# Shaping a nanobody against ribosomal protein uS4

A phenylalanine in a surface loop, with a proline beside it and positively charged helices nearby, marks this site on the small ribosomal subunit protein uS4 from unclassified Candidatus Peregrinibacteria. The binder is a 118-residue nanobody. Structures and outcomes alike are computed: a prediction, not an assay, decides each verdict.

Target sequence: MGRYTGPICRLCRREGVQLCNKHKCASVKRNFPPGMHGKDTHGKKSDYNKQLREKQKARRIFGISEKQMQKYYDKATASKEESGAQLVRQMEYRFDNIVFRSGIATTRRQARQFVAHGLLSLNGKRINVPSVQLKEGDTFEVRAKNKSMPLFVGFDKRKFITPKWLSLDAAQLSGKVIGKAEKEDLEPFIVPEMIIEFYSR

Starting nanobody: EVQLVESGGGLVQPGGSLRLSCAASDYTFSFEQMGWYRQAPGKGREFVAAISSGGITNYADSVKGRFTISRDNSKNTVYLQMNSLRAEDTAVYYCAALDDGGDVYYYWGQGTQVTVSS

Modelled complex:
Amino acid sequence: MGRYTGPICRLCRREGVQLCNKHKCASVKRNFPPGMHGKDTHGKKSDYNKQLREKQKARRIFGISEKQMQKYYDKATASKEESGAQLVRQMEYRFDNIVFRSGIATTRRQARQFVAHGLLSLNGKRINVPSVQLKEGDTFEVRAKNKSMPLFVGFDKRKFITPKWLSLDAAQLSGKVIGKAEKEDLEPFIVPEMIIEFYSR
Amino acid sequence: EVQLVESGGGLVQPGGSLRLSCAASDYTFSFEQMGWYRQAPGKGREFVAAISSGGITNYADSVKGRFTISRDNSKNTVYLQMNSLRAEDTAVYYCAALDDGGDVYYYWGQGTQVTVSS
């Protein structure tokens, strides 16, 4: 169930025409996530644009709304821990993200679909809310009636690496939050300090 | 199909330097994010460094000040300059790239061995 969109680049996929051979695809020309408005890169407006882009990237990576991002920002800044790492932890601890990080799903979108369709239990209860945040000690499992679905056949033969703060029993399609997501375990393609700066304006 | 190919690994003495390279094969894709992870024997994969297409960098605390990440967007190539190498830097180093145009998807290289030994 891996992601494959064919041989064309991101711009070609969106526009339906072949443009990839010249390195002129949308990601090169329009290096902004949807909803970015600032194009002025001179001086302090350049810093604002970089911060906005980083915030939009984090939302796109984790598949979260602006309202959810603001909520996670508020929680992170109220914590005594370093705000940047804590912001990313808010998103990392989401049920859909944990299903992805565990390897049960190959993409975060697939993980969200698994949760939303009720394929998993959390602490023995069917939970279909992707945004539920897990804490140390929580367990999750593909529900018994769903373990034989074609999606999960041969799962124990797949090679994947789970982060240190999670454990996975591939044979049971179950996992547990066994520790804190330390800074080195967090999403590497986000610079959270820039997002903190964006919201502190 | 996109493949990432690492090079530049090898054996080096403590205090030495290595420069790793990673290039995307035959595709004209432009990745928004590229980076490096490493995995020592018997340990989990850990983040080392990342760089955006706009040059924004992020480093693991254990490598700050010793490692420098850079990229050449025209070649879809990322580099890791590793200075002041220590025995604990011994690992297989993996190149990674993030395709976030549609679904968020990660690409991984095959890895290159770095061994720091006297």

Numbering runs sequentially along each chain, without an antibody scheme. The phenylalanine is the target's Phe189, and all three of the nanobody's binding loops, CDR1 to CDR3, reach it at the start. Each variant is compared with the baseline, the best design so far. Substituted residues always belong to the nanobody, and the partners they touch belong to the target.

## 1. Positions 32, 35 and 106

This variant has aspartate in place of Glu32, arginine in place of Gly35 and histidine in place of Tyr106. The first two, in CDR1, only graze the target. Tyr106, in CDR3, lies against Phe100, Glu187 and Phe189 and hydrogen-bonds to Arg108 and Glu187.

The combination is predicted to be harmful. The nanobody cannot be placed reliably, so no new contacts are available to explain why.

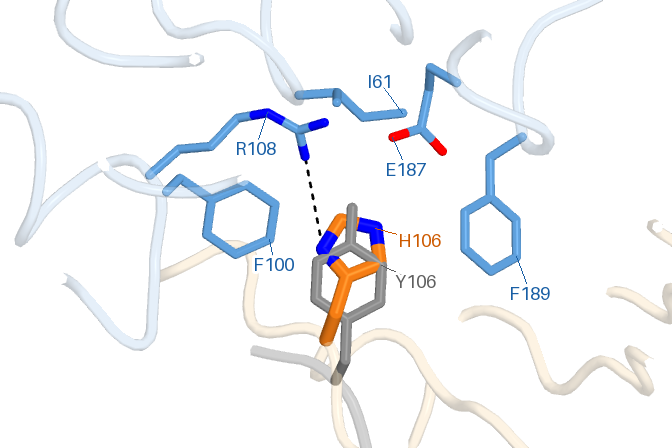
Histidine in place of Tyr106 near target Phe100, Arg108, Glu187 and Phe189, with the old side chain gray, the new one orange and target residues blue. These views use one predicted model apiece and draw its polar contacts as dashes; the discussion ignores those that don't recur across predictions.

## 2. Positions 30 and 106

Glycine goes in place of Ser30, a CDR1 residue with no lasting partner, and leucine in place of the well-connected Tyr106.

This pair is also predicted to be harmful, and its placement is uncertain. Leucine is hydrophobic but lacks tyrosine's ring and hydroxyl, which may be the cost.

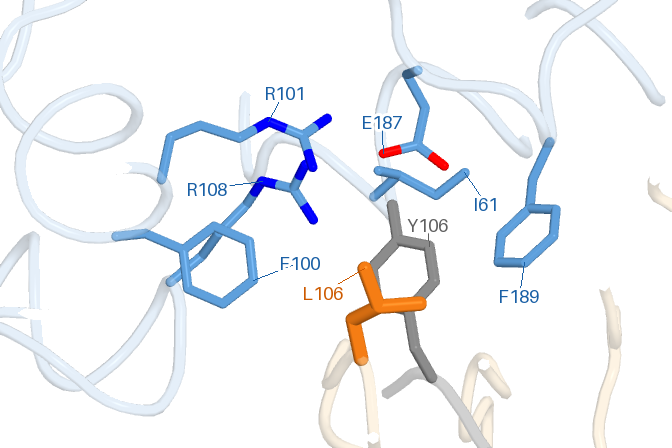
Leucine in place of Tyr106, with target Phe100, Arg108, Glu187 and Phe189.

## 3. Positions 33 and 58

Aspartate stands in place of Gln33, which rests against Lys57 and Phe189. In CDR2, lysine comes in place of Asn58, which hydrogen-bonds to the Pro188 backbone.

Together they are predicted to be very helpful, and the variant becomes the baseline. In a shifted pose, Asp33 keeps both neighbors and forms a salt bridge with Lys57. Lys58 hydrogen-bonds to the backbone of Glu187, Pro188 and Ile190 and leans on Val191. Charge pairing and lysine's longer reach could both contribute.

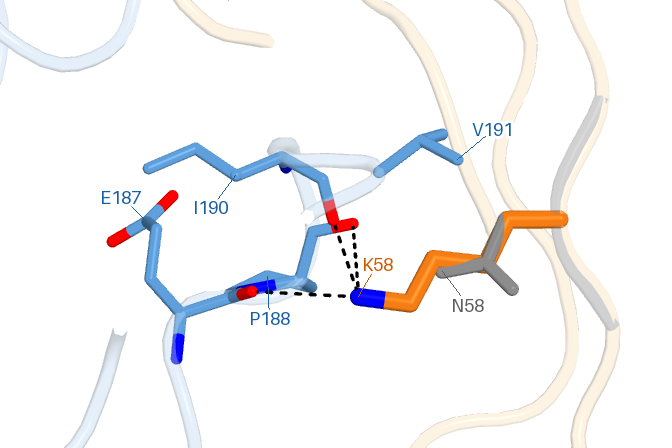
Lysine in place of Asn58 beside target Glu187, Pro188, Ile190 and Val191, with the old binder laid onto the new pose.

## 4. Positions 31 and 99

The substitutions are histidine in place of Phe31 in CDR1 and threonine in place of Asp99 in CDR3. Neither original holds a consistent contact in this baseline.

The change is predicted to be very harmful. The pose moves, yet neither newcomer engages the target, so the contacts leave the loss unexplained.

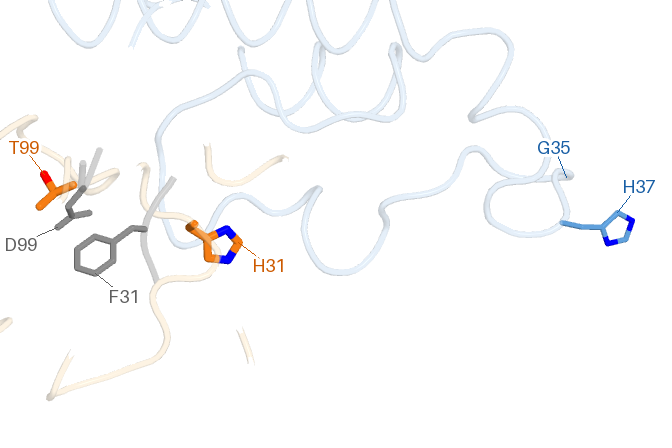
Histidine in place of Phe31 and threonine in place of Asp99, with target Gly35 and His37.

## 5. Positions 33 and 104

Here tyrosine is in place of Asp33, the salt-bridge partner of Lys57, and alanine in place of Val104, which brushes Arg60, Ile61 and Arg108 from CDR3.

The variant is predicted to be strongly harmful, and no dependable pose emerges. Losing the negative charge opposite Lys57 is a plausible cause, though the alanine may share the blame.

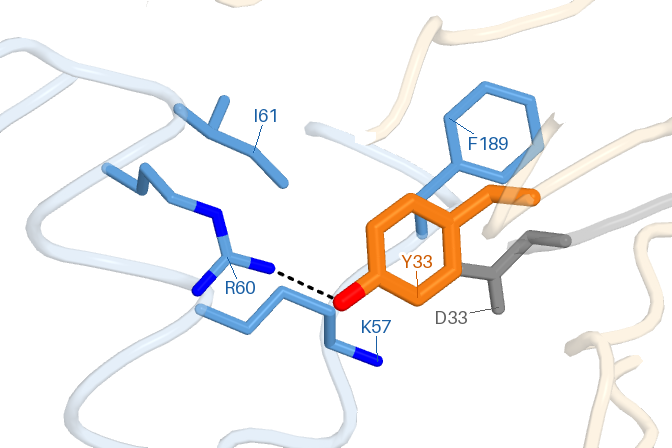
Tyrosine in place of Asp33, with target Lys57, Arg60, Ile61 and Phe189.

## 6. Positions 105, 106 and 107

CDR3 receives glutamine in place of Tyr105, arginine in place of Tyr106 and tryptophan in place of Tyr107. Only Tyr106 is closely engaged; Tyr105 skims Thr107.

These substitutions are predicted to be very harmful. Arg106 pairs with Glu187 but sits near the target's Arg101 and Arg108, suggesting repulsion on top of lost aromatic packing. The nanobody shifts, and its Asp100 loses a salt bridge to Arg60.

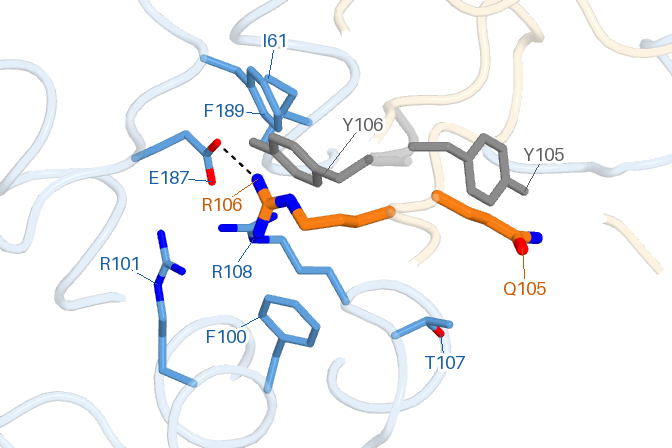
Arginine in place of Tyr106 and glutamine in place of Tyr105, with target Arg101, Thr107, Arg108 and Glu187.

## 7. Positions 31 and 34

CDR1 takes tyrosine in place of Phe31, which has no regular partner, and isoleucine in place of Met34, which lightly touches Phe189.

The pair is predicted to be strongly harmful. In the altered pose, Tyr31 grazes Lys24 and Ile34 still just reaches Phe189. These contacts explain little, though the originals may support the loop's shape.

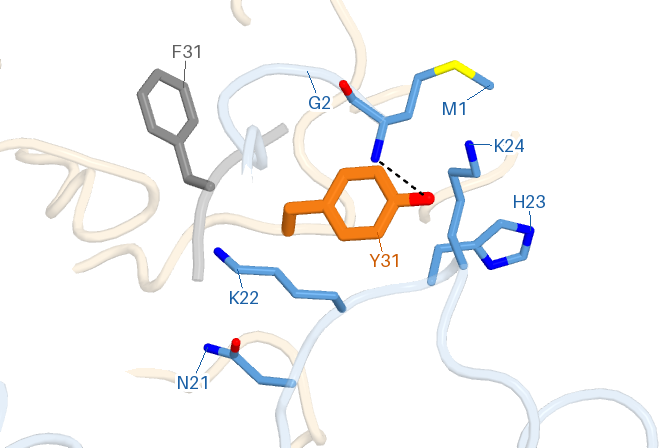
Tyrosine in place of Phe31 near target Asn21, His23 and Lys24, with the old binder laid onto the new pose.

## 8. Positions 29, 30 and 52

This variant carries glycine in place of Phe29, arginine in place of Ser30 and valine in place of Ser52. The two CDR1 residues lack stable contacts, while Ser52 in CDR2 brushes Lys57.

It is predicted to be helpful and becomes the baseline. Val52 settles against Phe189, while Gly29 and Arg30 stay unengaged. As the nanobody shifts, its Ser53 hydrogen-bonds to Lys57, Ile56 trades Met194 for Val191, and Lys58 releases Glu187. Better hydrophobic cover for Phe189 is a likely contributor, although valine is not tested alone.

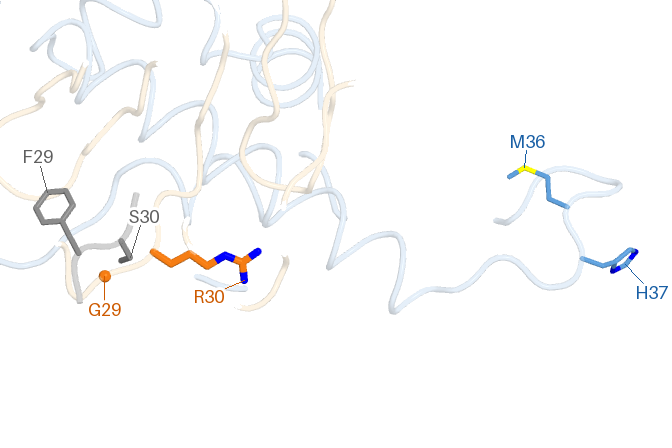
Arginine in place of Ser30 and glycine in place of Phe29, with target Met36 and His37.

## 9. Positions 98, 105 and 106

CDR3 now has phenylalanine in place of both Leu98 and Tyr105, and proline in place of Tyr106. Leu98 sits against Ile61 and Phe189, Tyr105 skims Thr107, and Tyr106 has its usual packing and hydrogen bonds.

The result is predicted to be very harmful. The pose changes: Phe98 keeps leucine's partners, Phe105 makes only glancing contacts, and Pro106 holds none. Removing the tyrosine at 106 probably matters, and proline may also distort the backbone.

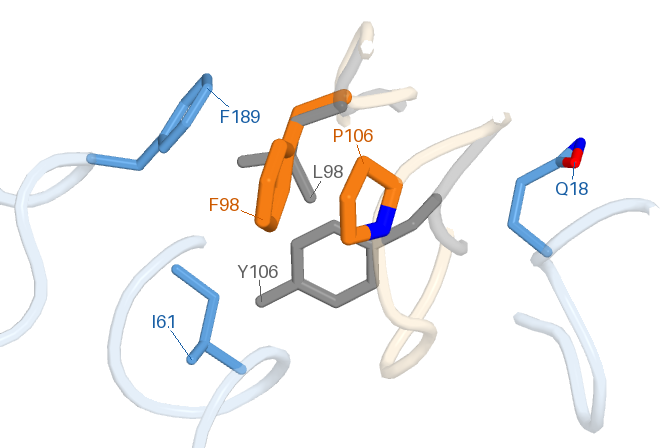
Proline in place of Tyr106 and phenylalanine in place of Leu98 near target Ile61 and Phe189, with the old binder laid onto the new pose.

## 10. Positions 100, 103 and 105

Leucine goes in place of Asp100, threonine in place of Asp103 and arginine in place of Tyr105. These CDR3 aspartates form salt bridges with Arg60 and Arg109 respectively, while the tyrosine grazes Thr107.

The trio is predicted to be helpful and is carried forward. Leu100 lies along Lys57, Thr103 meets Thr107 and hydrogen-bonds to Arg109, and Arg105 stays peripheral. Salt bridges must repay the cost of stripping water from their charges, so packing and a neutral hydrogen bond may serve as well here.

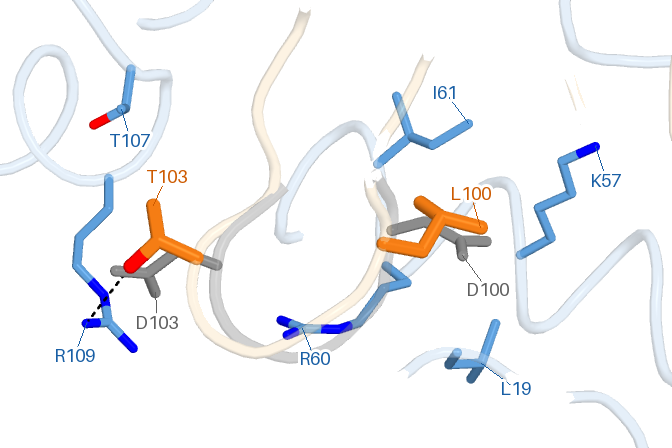
Leucine in place of Asp100 and threonine in place of Asp103 near target Lys57, Arg60, Thr107 and Arg109, with the old binder laid onto the new pose.

## 11. Positions 33, 52 and 96

The substitutions are valine in place of Asp33, arginine in place of Val52 and methionine in place of CDR3's Ala96. All three originals touch Phe189, the alanine only faintly, and Asp33 also pairs with Lys57.

This set is predicted to be strongly harmful. Val33 and Met96 both contact Phe189, while Arg52 pairs with Glu54 but approaches Lys57. Less favorable charge around that lysine may be responsible, even though the nanobody's Glu32 now forms a salt bridge to it.

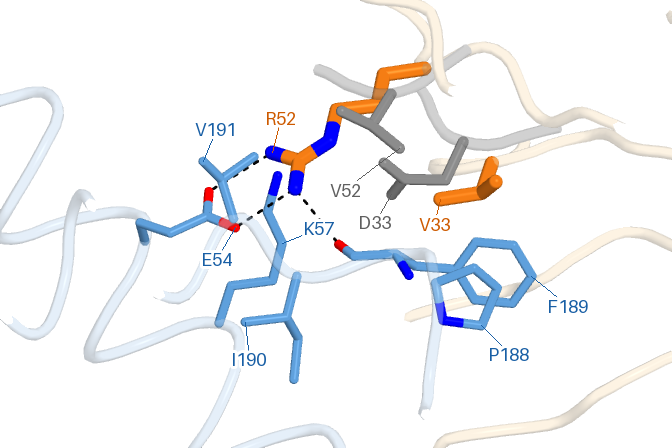
Arginine in place of Val52 and valine in place of Asp33, with target Glu54, Lys57 and Phe189.

## 12. Positions 58 and 100

Proline comes in place of Lys58, which hydrogen-bonds to the backbone of Pro188 and Ile190. Aspartate returns in place of Leu100, the neighbor of Lys57.

The exchange is predicted to be harmful. Asp100 regains its salt bridge with Arg60, but Pro58, unable to donate hydrogen bonds, merely brushes Pro188. A looser hold on the target's loop is the likely cost.

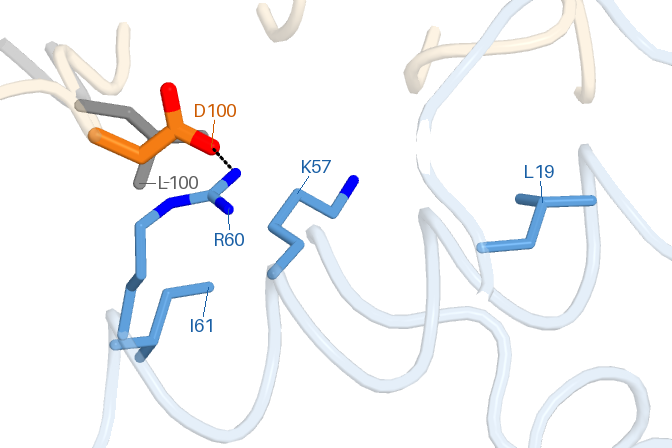
Aspartate in place of Leu100, with target Lys57, Arg60 and Ile61.

## 13. Positions 28, 35 and 106

This variant has serine in place of Thr28, aspartate in place of Gly35 and isoleucine in place of Tyr106. In CDR1, Thr28 is unengaged and Gly35 skims Phe189; Tyr106 contacts Phe100, Arg108, Glu187 and Phe189.

It is predicted to be harmful. In a shifted pose, Ser28 grazes His23, and Asp35 and Ile106 both meet Phe189. The tyrosine's lost hydrogen bonds and a charge pressed against a nonpolar ring could each contribute.

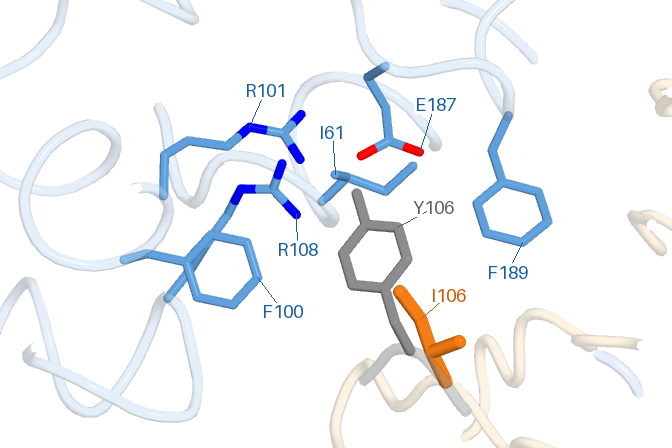
Isoleucine in place of Tyr106, with target Phe100, Arg108, Glu187 and Phe189.

## 14. Positions 50, 58 and 102

Phenylalanine stands in place of Ala50, methionine in place of Lys58 and glutamine in place of Gly102. In CDR2, Ala50 abuts Phe189 and Lys58 holds the target loop's backbone. In CDR3, the Gly102 backbone hydrogen-bonds to Arg60.

Together these are predicted to be very harmful. Met58 reaches Met194, the other two make only light contacts, and those hydrogen bonds disappear. The nanobody's Phe47 also leaves Pro188, and its Val52 leaves Phe189. Extra bulk at 50 may be pushing it aside.

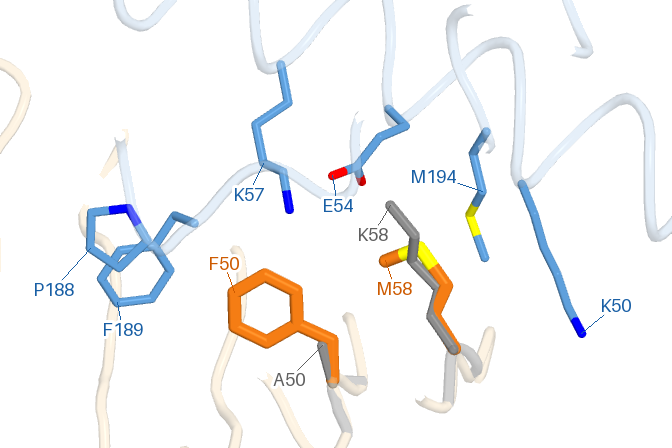
Methionine in place of Lys58 and phenylalanine in place of Ala50 near target Pro188, Phe189 and Met194, with the old binder laid onto the new pose.

## 15. Positions 29 and 102

Phenylalanine returns in place of the unengaged Gly29, and proline goes in place of Gly102, whose backbone bonds to Arg60.

The pair is predicted to be harmless but brings no clear gain, so the baseline stays. Phe29 rests on Asn21, Pro102 rests on Ile8, and the nanobody's Glu32 pairs with Arg53. New contacts may offset the lost hydrogen bond.

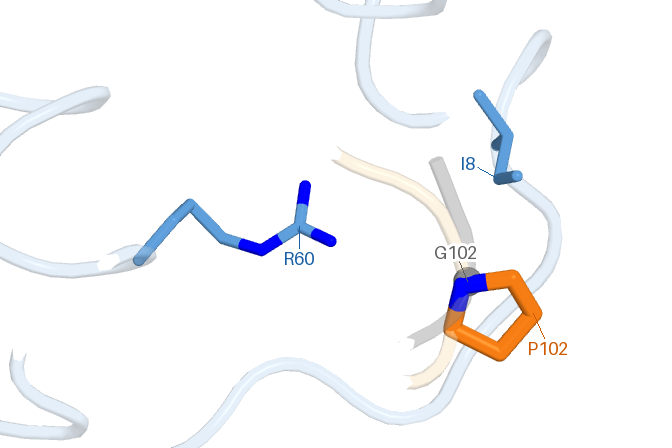
Proline in place of Gly102, with target Ile8 and Arg60.

## 16. Positions 56 and 106

Leucine is in place of Ile56, which leans on Val191 from CDR2, and isoleucine in place of Tyr106, the hydrogen-bond partner of Arg108 and Glu187.

This variant is predicted to be harmful. Leu56 retains Val191, whereas Ile106 only grazes Phe189, and the nanobody's Arg45 loses Ile161. With the contact at 56 preserved, the missing tyrosine is the likelier cause.

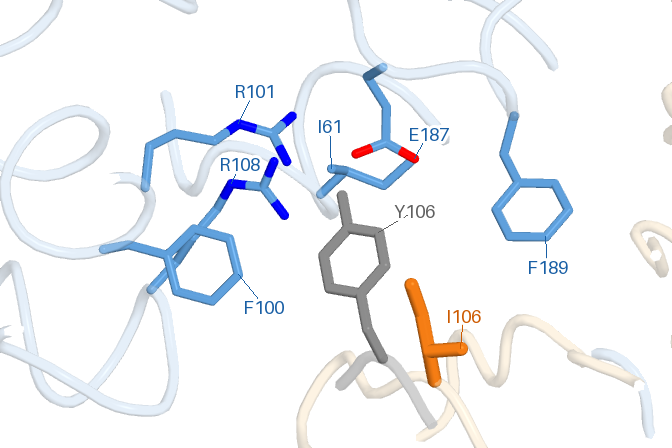
Isoleucine in place of Tyr106, among target Ile61, Phe100, Arg108, Glu187 and Phe189.

## 17. Positions 28, 29 and 99

The substitutions are isoleucine in place of Thr28, asparagine in place of Gly29 and glutamate in place of Asp99. None of the originals has a persistent partner.

Predicted to be harmless, they perform about like the baseline and are not kept. Ile28 and Asn29 brush His23 and Glu99 remains free, which suggests tolerant positions at the interface's edge.

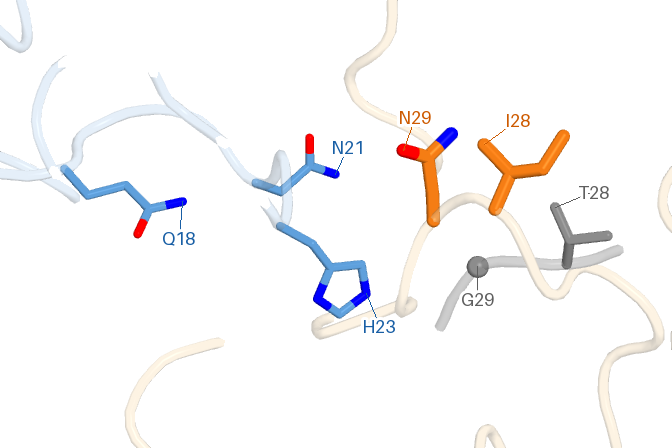
Isoleucine in place of Thr28 and asparagine in place of Gly29, with target Gln18, Asn21 and His23.

## 18. Positions 33, 56 and 102

Tyrosine goes in place of Asp33, and valine in place of both Ile56 and Gly102. Asp33 contacts Lys57 and Phe189, Ile56 meets Val191, and Gly102 bonds to Arg60.

The combination is predicted to be harmful. Tyr33 keeps both neighbors without the salt bridge, Val56 loses contact, and Val102 only skims Ile8 and Arg109. The nanobody's Thr103 also loses its bond to Arg109. Several small losses may add up.

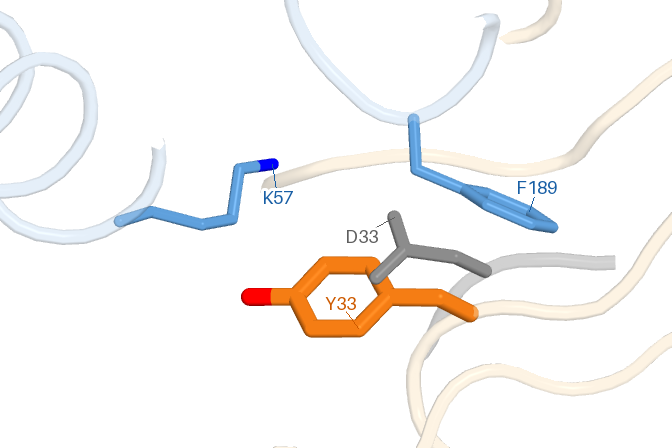
Tyrosine in place of Asp33, with target Lys57 and Phe189.

## The resulting design

The best design combines variants 3, 8 and 10, carrying Gly29, Arg30, Asp33, Val52, Lys58, Leu100, Thr103 and Arg105. It is predicted to be far better than the start, and its interface is modelled with confidence.

Final nanobody: EVQLVESGGGLVQPGGSLRLSCAASDYTGRFEDMGWYRQAPGKGREFVAAIVSGGITKYADSVKGRFTISRDNSKNTVYLQMNSLRAEDTAVYYCAALDLGGTVRYYWGQGTQVTVSS

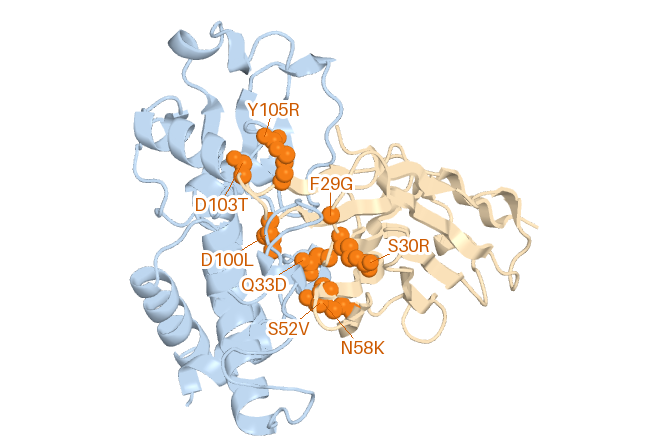
The whole final complex, with the target pale blue, the nanobody pale orange and side chains that differ from the start as orange spheres.

## What this target wants

Because substitutions always come in groups, advice on single positions is inferred. The predictions favor nonpolar cover for the target's Phe189, supplied by the nanobody's Ala50, Val52 and Leu98. Alongside, its framework residues Tyr37 and Phe47 cover Pro188, and its Ile56 meets Val191.

They also favor specific polar side chains on the nanobody: aspartate at 33 facing Lys57, a long hydrogen-bond donor such as lysine at 58 for the target loop's backbone, and tyrosine at 106 to combine ring packing with bonds to Arg108 and Glu187. Every variant that removes one of these is predicted to be harmful. Not every target arginine needs an acidic partner, since leucine at 100 and threonine at 103 serve well, and nanobody positions 28 and 29 appear tolerant.

The predictions argue against adding positive charge at nanobody positions 52 or 106, bulk at 50 or charge at 35. They also counsel caution in replacing its Phe31, even though that residue has no lasting contact with the target.